# A nanobody on a LytTR domain: reading the interface

The surface this nanobody covers combines an exposed β-strand, the end of the last helix with its short tail, the hydrophobic side chains between them, and a nearby histidine-bearing loop. It belongs to the target, a LytTR family DNA-binding domain-containing protein from Bacillota. All structures and outcomes described here are computed, not measured.

Target sequence: MSRFYTANKRLYCETTTGTCLVHSHLHTLMDQLPPHQFLRISSSEIVRIACVKNFTLTKWGSFQVNLTTGTTTYASRRYTQQIRKAAQL

Starting nanobody: QLQLVESGGGLVQPGGSLRLSCEASGFTFGRAYAGWYRQAPGKQRELVAFIVGDSRIGYADSVKGRFTISRDNAKNTVYLQMNSLRPEDTAIYYCATLGRNPSNPGILQFYWGKGTPVTVSS

Predicted structure:
Amino acid sequence: MSRFYTANKRLYCETTTGTCLVHSHLHTLMDQLPPHQFLRISSSEIVRIACVKNFTLTKWGSFQVNLTTGTTTYASRRYTQQIRKAAQL
Amino acid sequence: QLQLVESGGGLVQPGGSLRLSCEASGFTFGRAYAGWYRQAPGKQRELVAFIVGDSRIGYADSVKGRFTISRDNAKNTVYLQMNSLRPEDTAIYYCATLGRNPSNPGILQFYWGKGTPVTVSS
């Protein structure tokens, strides 16, 4: 699986074969997952770091997050500081 | 251009130790993210350990207490000390860092080394 995200007050897991409903909350899931293998990119989304192909800086100062699965998503400004520091920006 | 070269892998018996090295050229690790990953046949690549900033270090649960990541900026090298090795540690180990794409500085991408194989068997 490549990411977890909330939509319509439900938590979903994206996999290579589709999307599954997860009976948990994003906060609870983040506490249970190996925190060093996953990156929270917004209040509503976390991604598996090994599935990140690259980050593209947007004109609004946030990052487009491009996954190896072909999925494109976005980190909010609040969650970009760790990405900037990790790249020595 | 950024290159990462891993070394120190090999064949070792269970309970043994190995020290992996990842030397960077065309890039200075400094405070940047550096991670060790591994991939066993038929499995997804998984994070083993990382170091970023001054002292932010993390480990996969499966290696906590046995593996130690460190960085020597004078040598521009990141290390993984692997102790108490088990057969399930058998994998190709990769070093990775996050850096700017030189042709498009708005892109940050992971750079990977070629890998160094580690085999733990009796």
């Amino acid at each position: 699986m490549s990411r977890f995200y909330t939509a319509n007050k439900r938590l979903y897991c994206e996999t290579t074969t589709g999307t599954c409903l997860v009976h948990s909350h994003l906060h609870t899931l983040m506490d249970q997952l190996p925190p060093h293998q996953f990156l929270r990119i917004s209040s509503s989304e976390i991604v598996r770091i090994a599935c990140v192909k690259n980050f593209t800086l947007t004109k609004w100062g946030s990052f487009q997050v491009n996954l190896t699965t072909g999925t494109t998503t976005y980190a909010s400004r609040r969650y970009t500081q760790q990405i900037r520091k990790a790249a020595q920006l | 251009q950024l290159q990462l070269v891993e070394s120190g892998g090999g064949l070792v018996q269970p309970g043994g130790s190995l020290r992996l090295s990842c030397e960077a050229s065309g890039f200075t690790f400094g405070r940047a993210y550096a991670g060790w990953y591994r991939q066993a046949p038929g499995k997804q690549r998984e994070l083993v350990a990382f170091i970023v900033g001054d002292s932010r270090i993390g480990y996969a649960d499966s290696v906590k207490g046995r593996f130690t990541i460190s960085r020597d900026n004078a040598k521009n090298t990141v290390y993984l000390q692997m102790n108490s090795l088990r057969p399930e540690d058998t994998a190709i180990y990769y070093c990775a860092t996050l850096g700017r794409n030189p042709s498009n500085p708005g892109i940050l991408q992971f750079y990977w080394g070629k890998g160094t194989p580690v085999t733990v068997s009796s």

In the starting model, the binder's third binding loop, CDR3, pairs its backbone with target F55 and L57. CDR1 meets target A86 and Q88, while CDR2 and the framework cover target H36. Residues are numbered sequentially along each chain, without an antibody numbering scheme. Each variant is made from, and compared with, the best design so far, called the current lead.

## The hydrophobic patch and the helix end

What happens with F50N in CDR2 and L108H in CDR3? Predicted affinity falls. In the current lead, binder F50 rests on target H36, while L108 pairs its backbone with target F55 and nestles among target F55, F63, A87 and L89. The variant has no reliable docked position. A polar histidine probably suits that greasy patch poorly, though either substitution could be responsible.

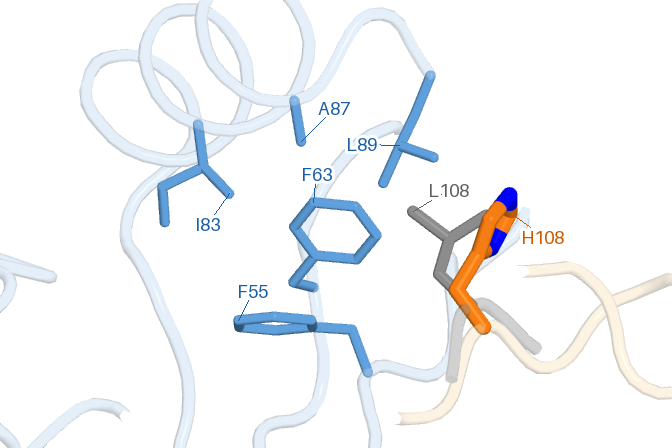
L108H among target F55, F63, A87 and L89, with the old side chain gray, the new one orange and target residues blue. The close-ups each come from a single predicted structure, whose polar contacts are dashed; the discussion ignores those that don't recur across predictions.

How does L108R fare alongside A32L in CDR1 and I57S and G58A in CDR2? The predicted effect is negative, and the binding mode becomes uncertain. Beforehand, binder A32 leans on target Q88, G58 grazes target H36, and I57 has no lasting contact. Bringing arginine's charge into the hydrophobic patch is a plausible cause, but it is not tested alone.

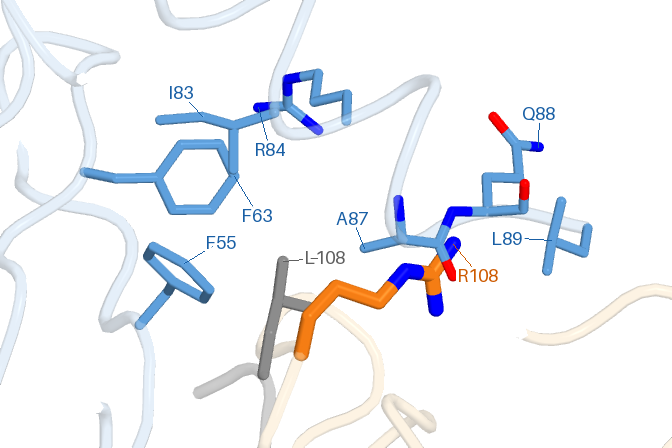
L108R with target F55, F63, I83, A87 and L89.

What about Y33D in CDR1, V52A and R56S in CDR2, and G106S in CDR3? The set is predicted to be harmful, leaving no dependable model of the complex. Binder Y33 and V52 originally cover target A86, R56 brushes target Q82, and G106 pairs with the backbone of target L57. Aspartate and alanine may strip nonpolar cover from the helix end, although the four effects cannot be separated.

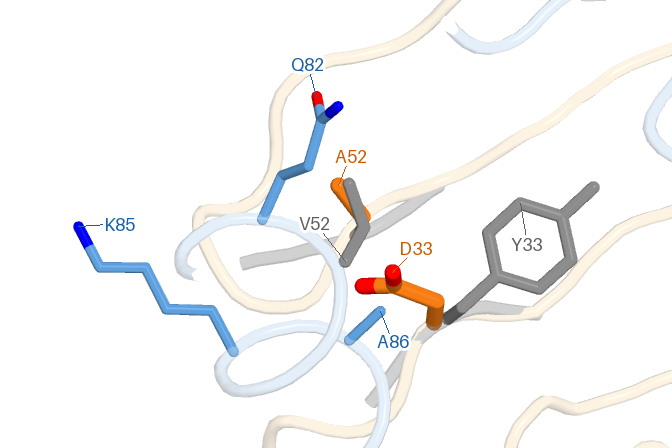
Y33D and V52A, laid onto the earlier design's pose, near target Q82, K85 and A86.

## CDR2 and the histidine loop

What follows from pairing F50Y with R100F in CDR3? Predicted affinity is lower, and the nanobody cannot be placed with confidence. The first substitution adds a hydroxyl to the ring lying on target H36. The second removes a positive charge from a residue that only skims target L89. Either could matter.

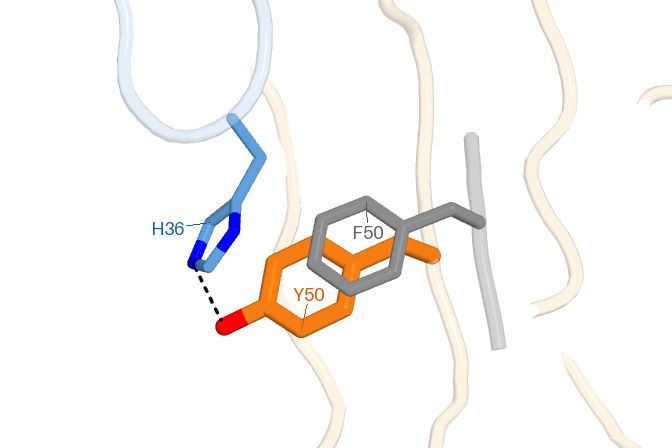
F50Y beside target H36.

What does G58H do on its own? Predicted affinity falls. Binder G58 lies just within reach of target H36, and with histidine there no clear binding mode emerges. Glycine has no side chain, so the position may lack room for a ring or need glycine's backbone freedom.

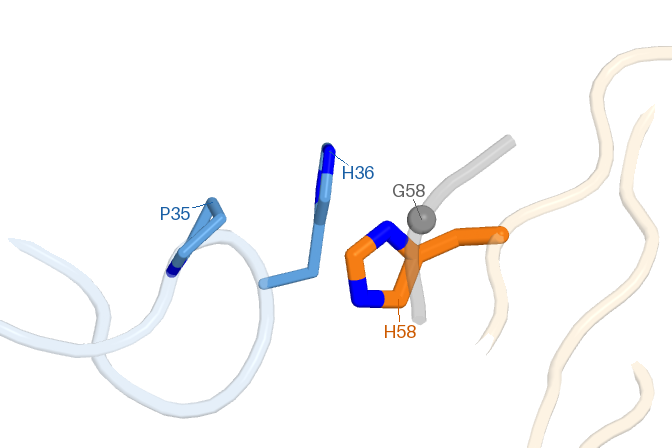
G58H near target P35 and H36.

How does F50T fare with G30N in CDR1? Predicted affinity is about the same, so the starting design remains the current lead. Binder N30 grazes target Q88 as glycine does, while T50 hardly reaches target H36. Binder F110 gains contact with target I49, but binder A32 and V52 lose their packing and L47 its hydrogen bond to target Q37. An aromatic ring at binder position 50 thus appears dispensable, at least in this pairing.

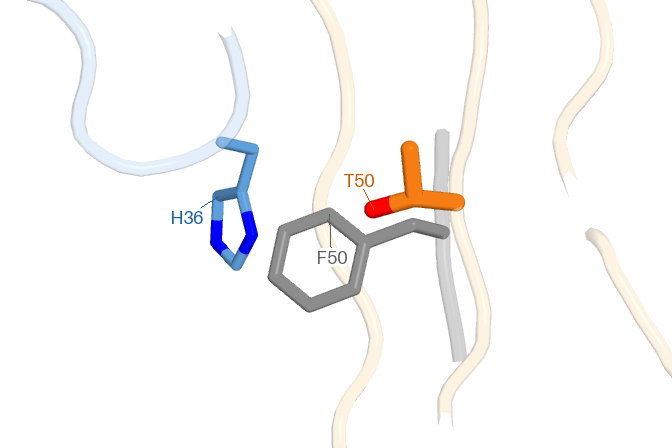
F50T beside target H36.

## Around the last helix

Does a change of isomer, L98I in CDR3, make a difference? It is predicted to be harmful. Binder L98 bridges target F55 on the strand and A86 and A87 on the helix, whereas the isoleucine variant has no trustworthy placement. Isoleucine is just as large but branches closer to the backbone, which suggests that shape matters here.

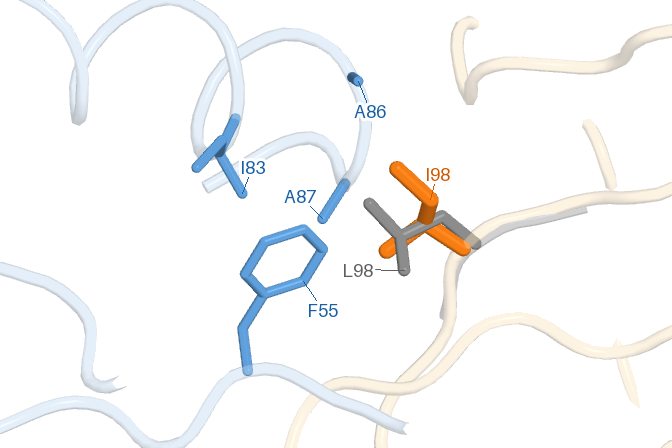
L98I with target F55, I83, A86 and A87.

What if L98K comes with Y33W in CDR1 and V52Y and Y59F in CDR2? The predicted effect is negative, with no settled arrangement of the two proteins. Lysine puts a charge where leucine meets nonpolar surface, and larger rings replace binder Y33 and V52 against target A86. Binder Y59 has only glancing contact with target H36 to lose. Buried charge and crowding are both reasonable suspects.

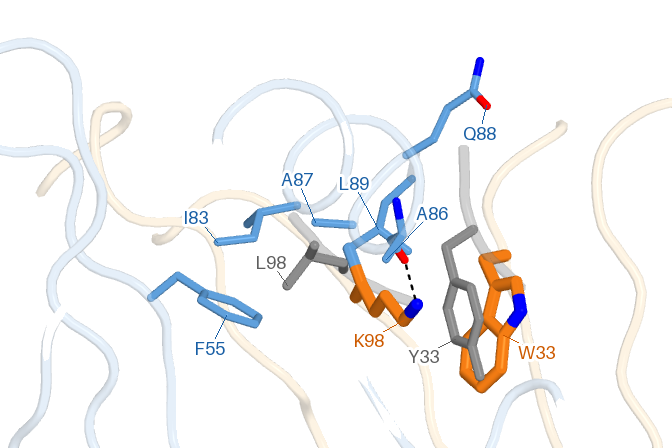
L98K and Y33W with target F55, A86, A87 and Q88.

How does the flexible, nonpolar side chain of L98M perform? Predicted affinity is lower. Leucine's packing against target F55, A86 and A87 gives way to an uncertain complex. Taken with the isoleucine result, this implies that hydrophobicity alone is insufficient and that leucine's forked tip fits the site particularly well.

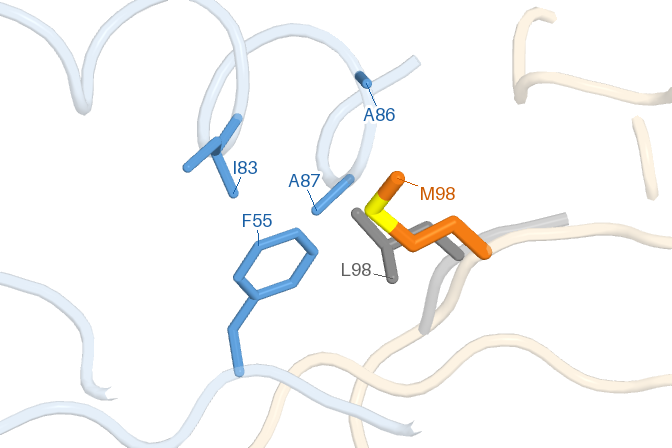
L98M with target F55, I83, A86 and A87.

What comes of V52T, which keeps the shape of this CDR2 side chain? Predicted affinity falls. Binder V52 sits against target A86, and the threonine variant finds no convincing docked position. Exchanging a methyl for a hydroxyl may be costly beside alanine, whose side chain offers no hydrogen-bond partner.

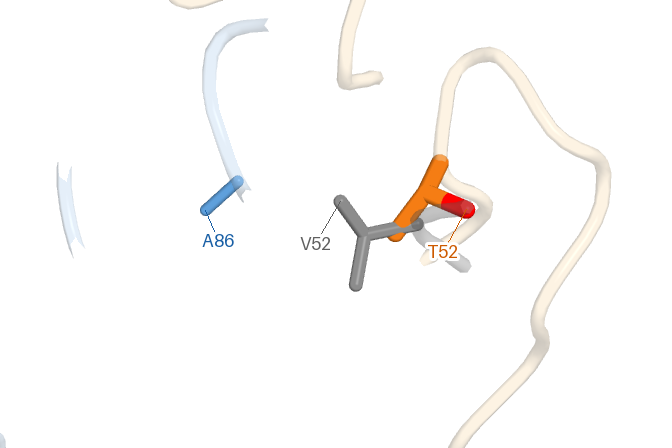
V52T beside target A86.

## Along the exposed strand

What do D54V in CDR2 and I107T in CDR3 do together? Predicted affinity rises sharply, and this variant becomes the current lead. Like isoleucine, binder T107 lies against target N54, but it adds a hydrogen bond to target T56. Binder position 54 has no persistent contact before or after, and binder A32 loses its packing on target Q88.

Side chains alternate along a strand, so the target's polar N54 and T56 face away from its hydrophobic F55. Threonine plausibly suits that polar face, although D54V may contribute indirectly.

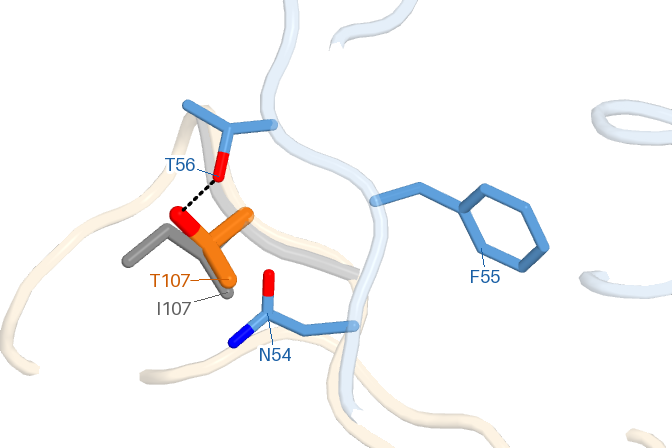
I107T with target N54, F55 and T56.

What is the effect of Y59H in CDR2 with F110Y in CDR3? Predicted affinity holds about level, and neither is kept. Binder H59 gives up a faint contact with target H36. Binder Y110 still touches target V52 and adds I49 and F55, but loses the backbone pairing that F110 now has with target K53.

Elsewhere, binder R31 gains a hydrogen bond to target Q88, and binder Y33 and Y37 engage target H36. Framework contacts with target M1, P35 and A50 disappear, so gains and losses may cancel.

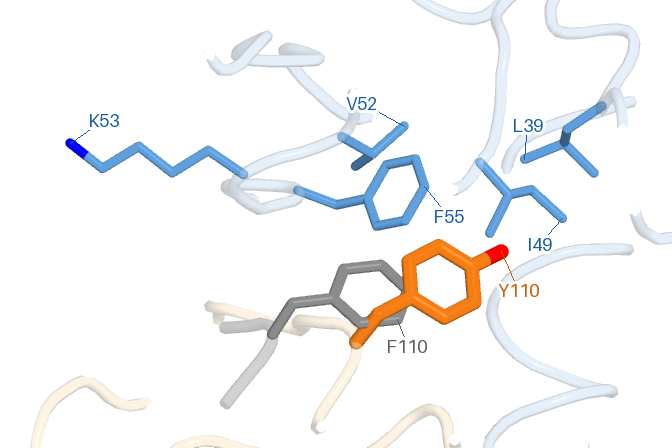
F110Y with target I49, V52, K53 and F55.

## The helix end and the tail

What happens with Y33L alone in CDR1? The predicted effect is negative. Tyrosine lies against target A86, which leucine scarcely reaches, and binder Y37, Q44 and D61 lose their respective contacts with target A50, M1 and P35. The broad ring may help hold the nanobody at an angle that lets its framework meet the target.

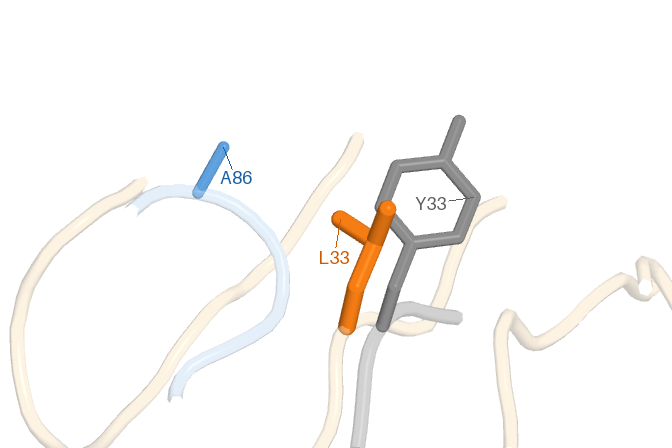
Y33L beside target A86.

Does removing a CDR1 charge through R31N matter? It is predicted to be harmless, but brings no clear gain and is not adopted here. Asparagine rests against target Q88 just as arginine does, suggesting that this contact needs neither length nor positive charge.

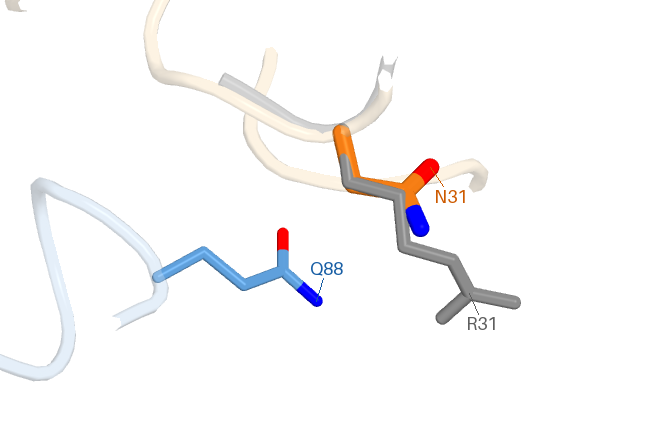
R31N beside target Q88.

What does the added bulk of G53Y do in CDR2? Predicted affinity is essentially unchanged, and the current lead stays. Glycine only brushes target Q88, while tyrosine lies on target K85 and hydrogen-bonds to the backbone of target Q82. New contacts need not bring a net benefit, perhaps because ordering a large side chain and displacing water have costs of their own.

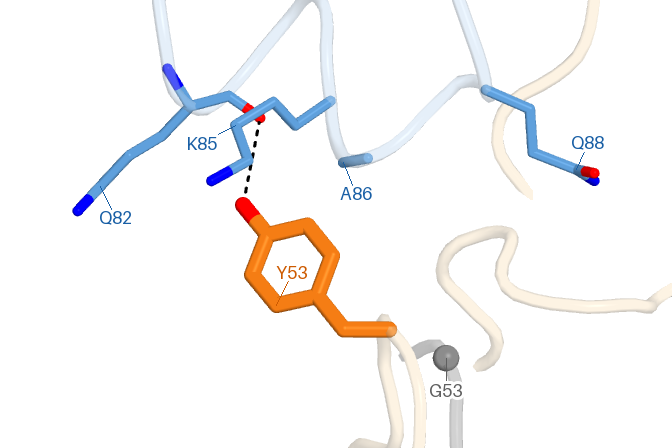
G53Y with target Q82, K85, A86 and Q88.

And what of R100M in CDR3? Predicted affinity falls steeply. In the current lead, binder R100 presses against target L89; with methionine, the complex is no longer well defined. Methionine keeps a long nonpolar stem, so arginine's charged head may be what counts, possibly because L89 ends the target chain shown and carries a carboxylate. The packing contact alone does not explain so large a loss.

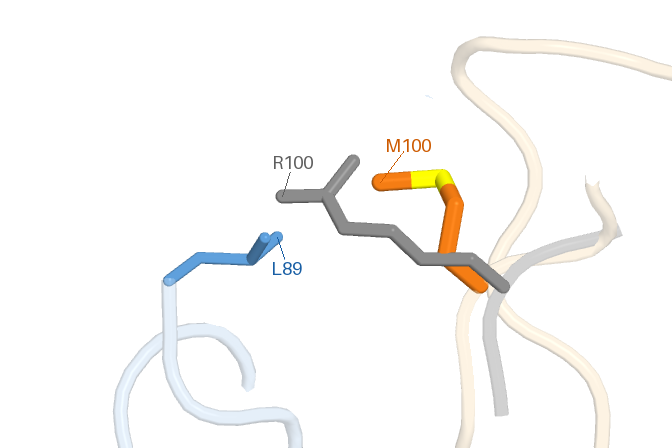
R100M beside target L89.

## The strand's end and the CDR1 rim

How does G106N in CDR3 fare? Predicted affinity is higher, making this variant the current lead. Glycine and asparagine both form a backbone-to-backbone hydrogen bond with target L57, so the contacts do not account for the gain. They do show that this pairing can accommodate a side chain.

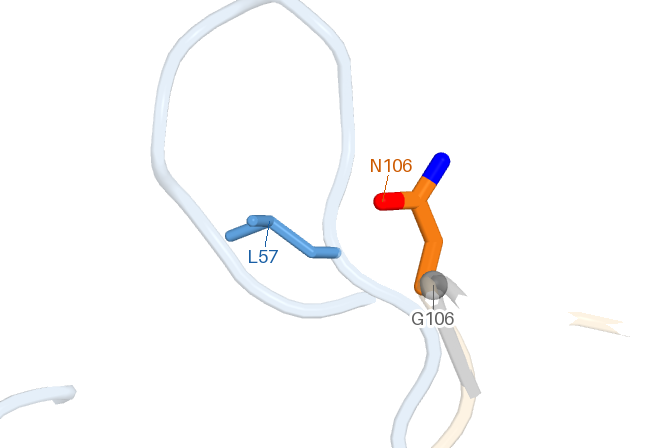
G106N beside target L57.

What results from combining R31N and A32V in CDR1 with G99R and N106L in CDR3? The combination is predicted to be helpful and is carried forward. Binder L106 keeps the backbone pairing with target L57 and adds packing against it. Binder N31 stays against target Q88 and gains a hydrogen bond to it through its own backbone.

Binder V32 lightly touches target A87 as well as A86 and Q88, while position 99 still has no stable contact. Binder V52 loses its packing on target A86, and L98 on target A86 and A87. The leucine-to-leucine contact is an appealing explanation, and R31N alone is neutral in an earlier variant, but no single substitution can take the credit.

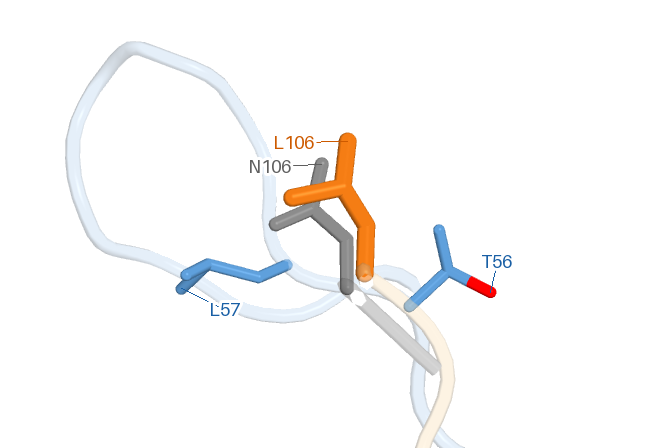
N106L with target T56 and L57.

## What this target wants from a binder

This last variant is the best overall, carrying R31N, A32V, D54V, G99R, G106L and I107T relative to the start. Its predicted affinity is far higher than the starting design's, and its interface is modelled with moderate confidence.

Final nanobody: QLQLVESGGGLVQPGGSLRLSCEASGFTFGNVYAGWYRQAPGKQRELVAFIVGVSRIGYADSVKGRFTISRDNAKNTVYLQMNSLRPEDTAIYYCATLRRNPSNPLTLQFYWGKGTPVTVSS

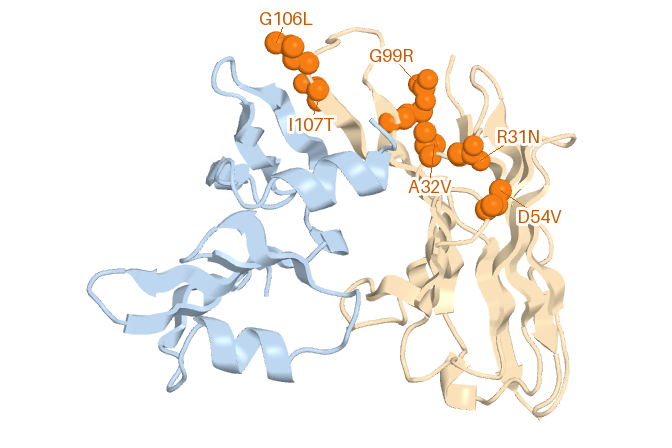
The whole final complex, with the target pale blue, the binder pale orange and side chains that differ from the start as orange spheres.

The predictions favor a CDR3 that runs along the target's exposed strand, with the backbones of binder positions 106, 108 and 110 paired to target L57, F55 and K53. Its side chains match their surroundings: leucine at 108 for the hydrophobic patch, threonine at 107 for the polar face, and an aromatic ring at 110. At 106, asparagine is favored over glycine, and leucine appears in the best combination.

Around this core, the predictions favor keeping binder L98 against target F55, Y33 at the helix end, R100 in CDR3 and a nonpolar valine at 52. Binder framework residues Y37, Q44, L47 and D61 extend the footprint, while binder positions 31 and 53 tolerate quite different side chains.

They argue against reshaping binder L98, shrinking Y33, replacing R100 with a nonpolar residue, making V52 polar or putting a bulky residue at G58. Polar or charged side chains at binder position 108 also look unfavorable, though that evidence comes only from combined substitutions.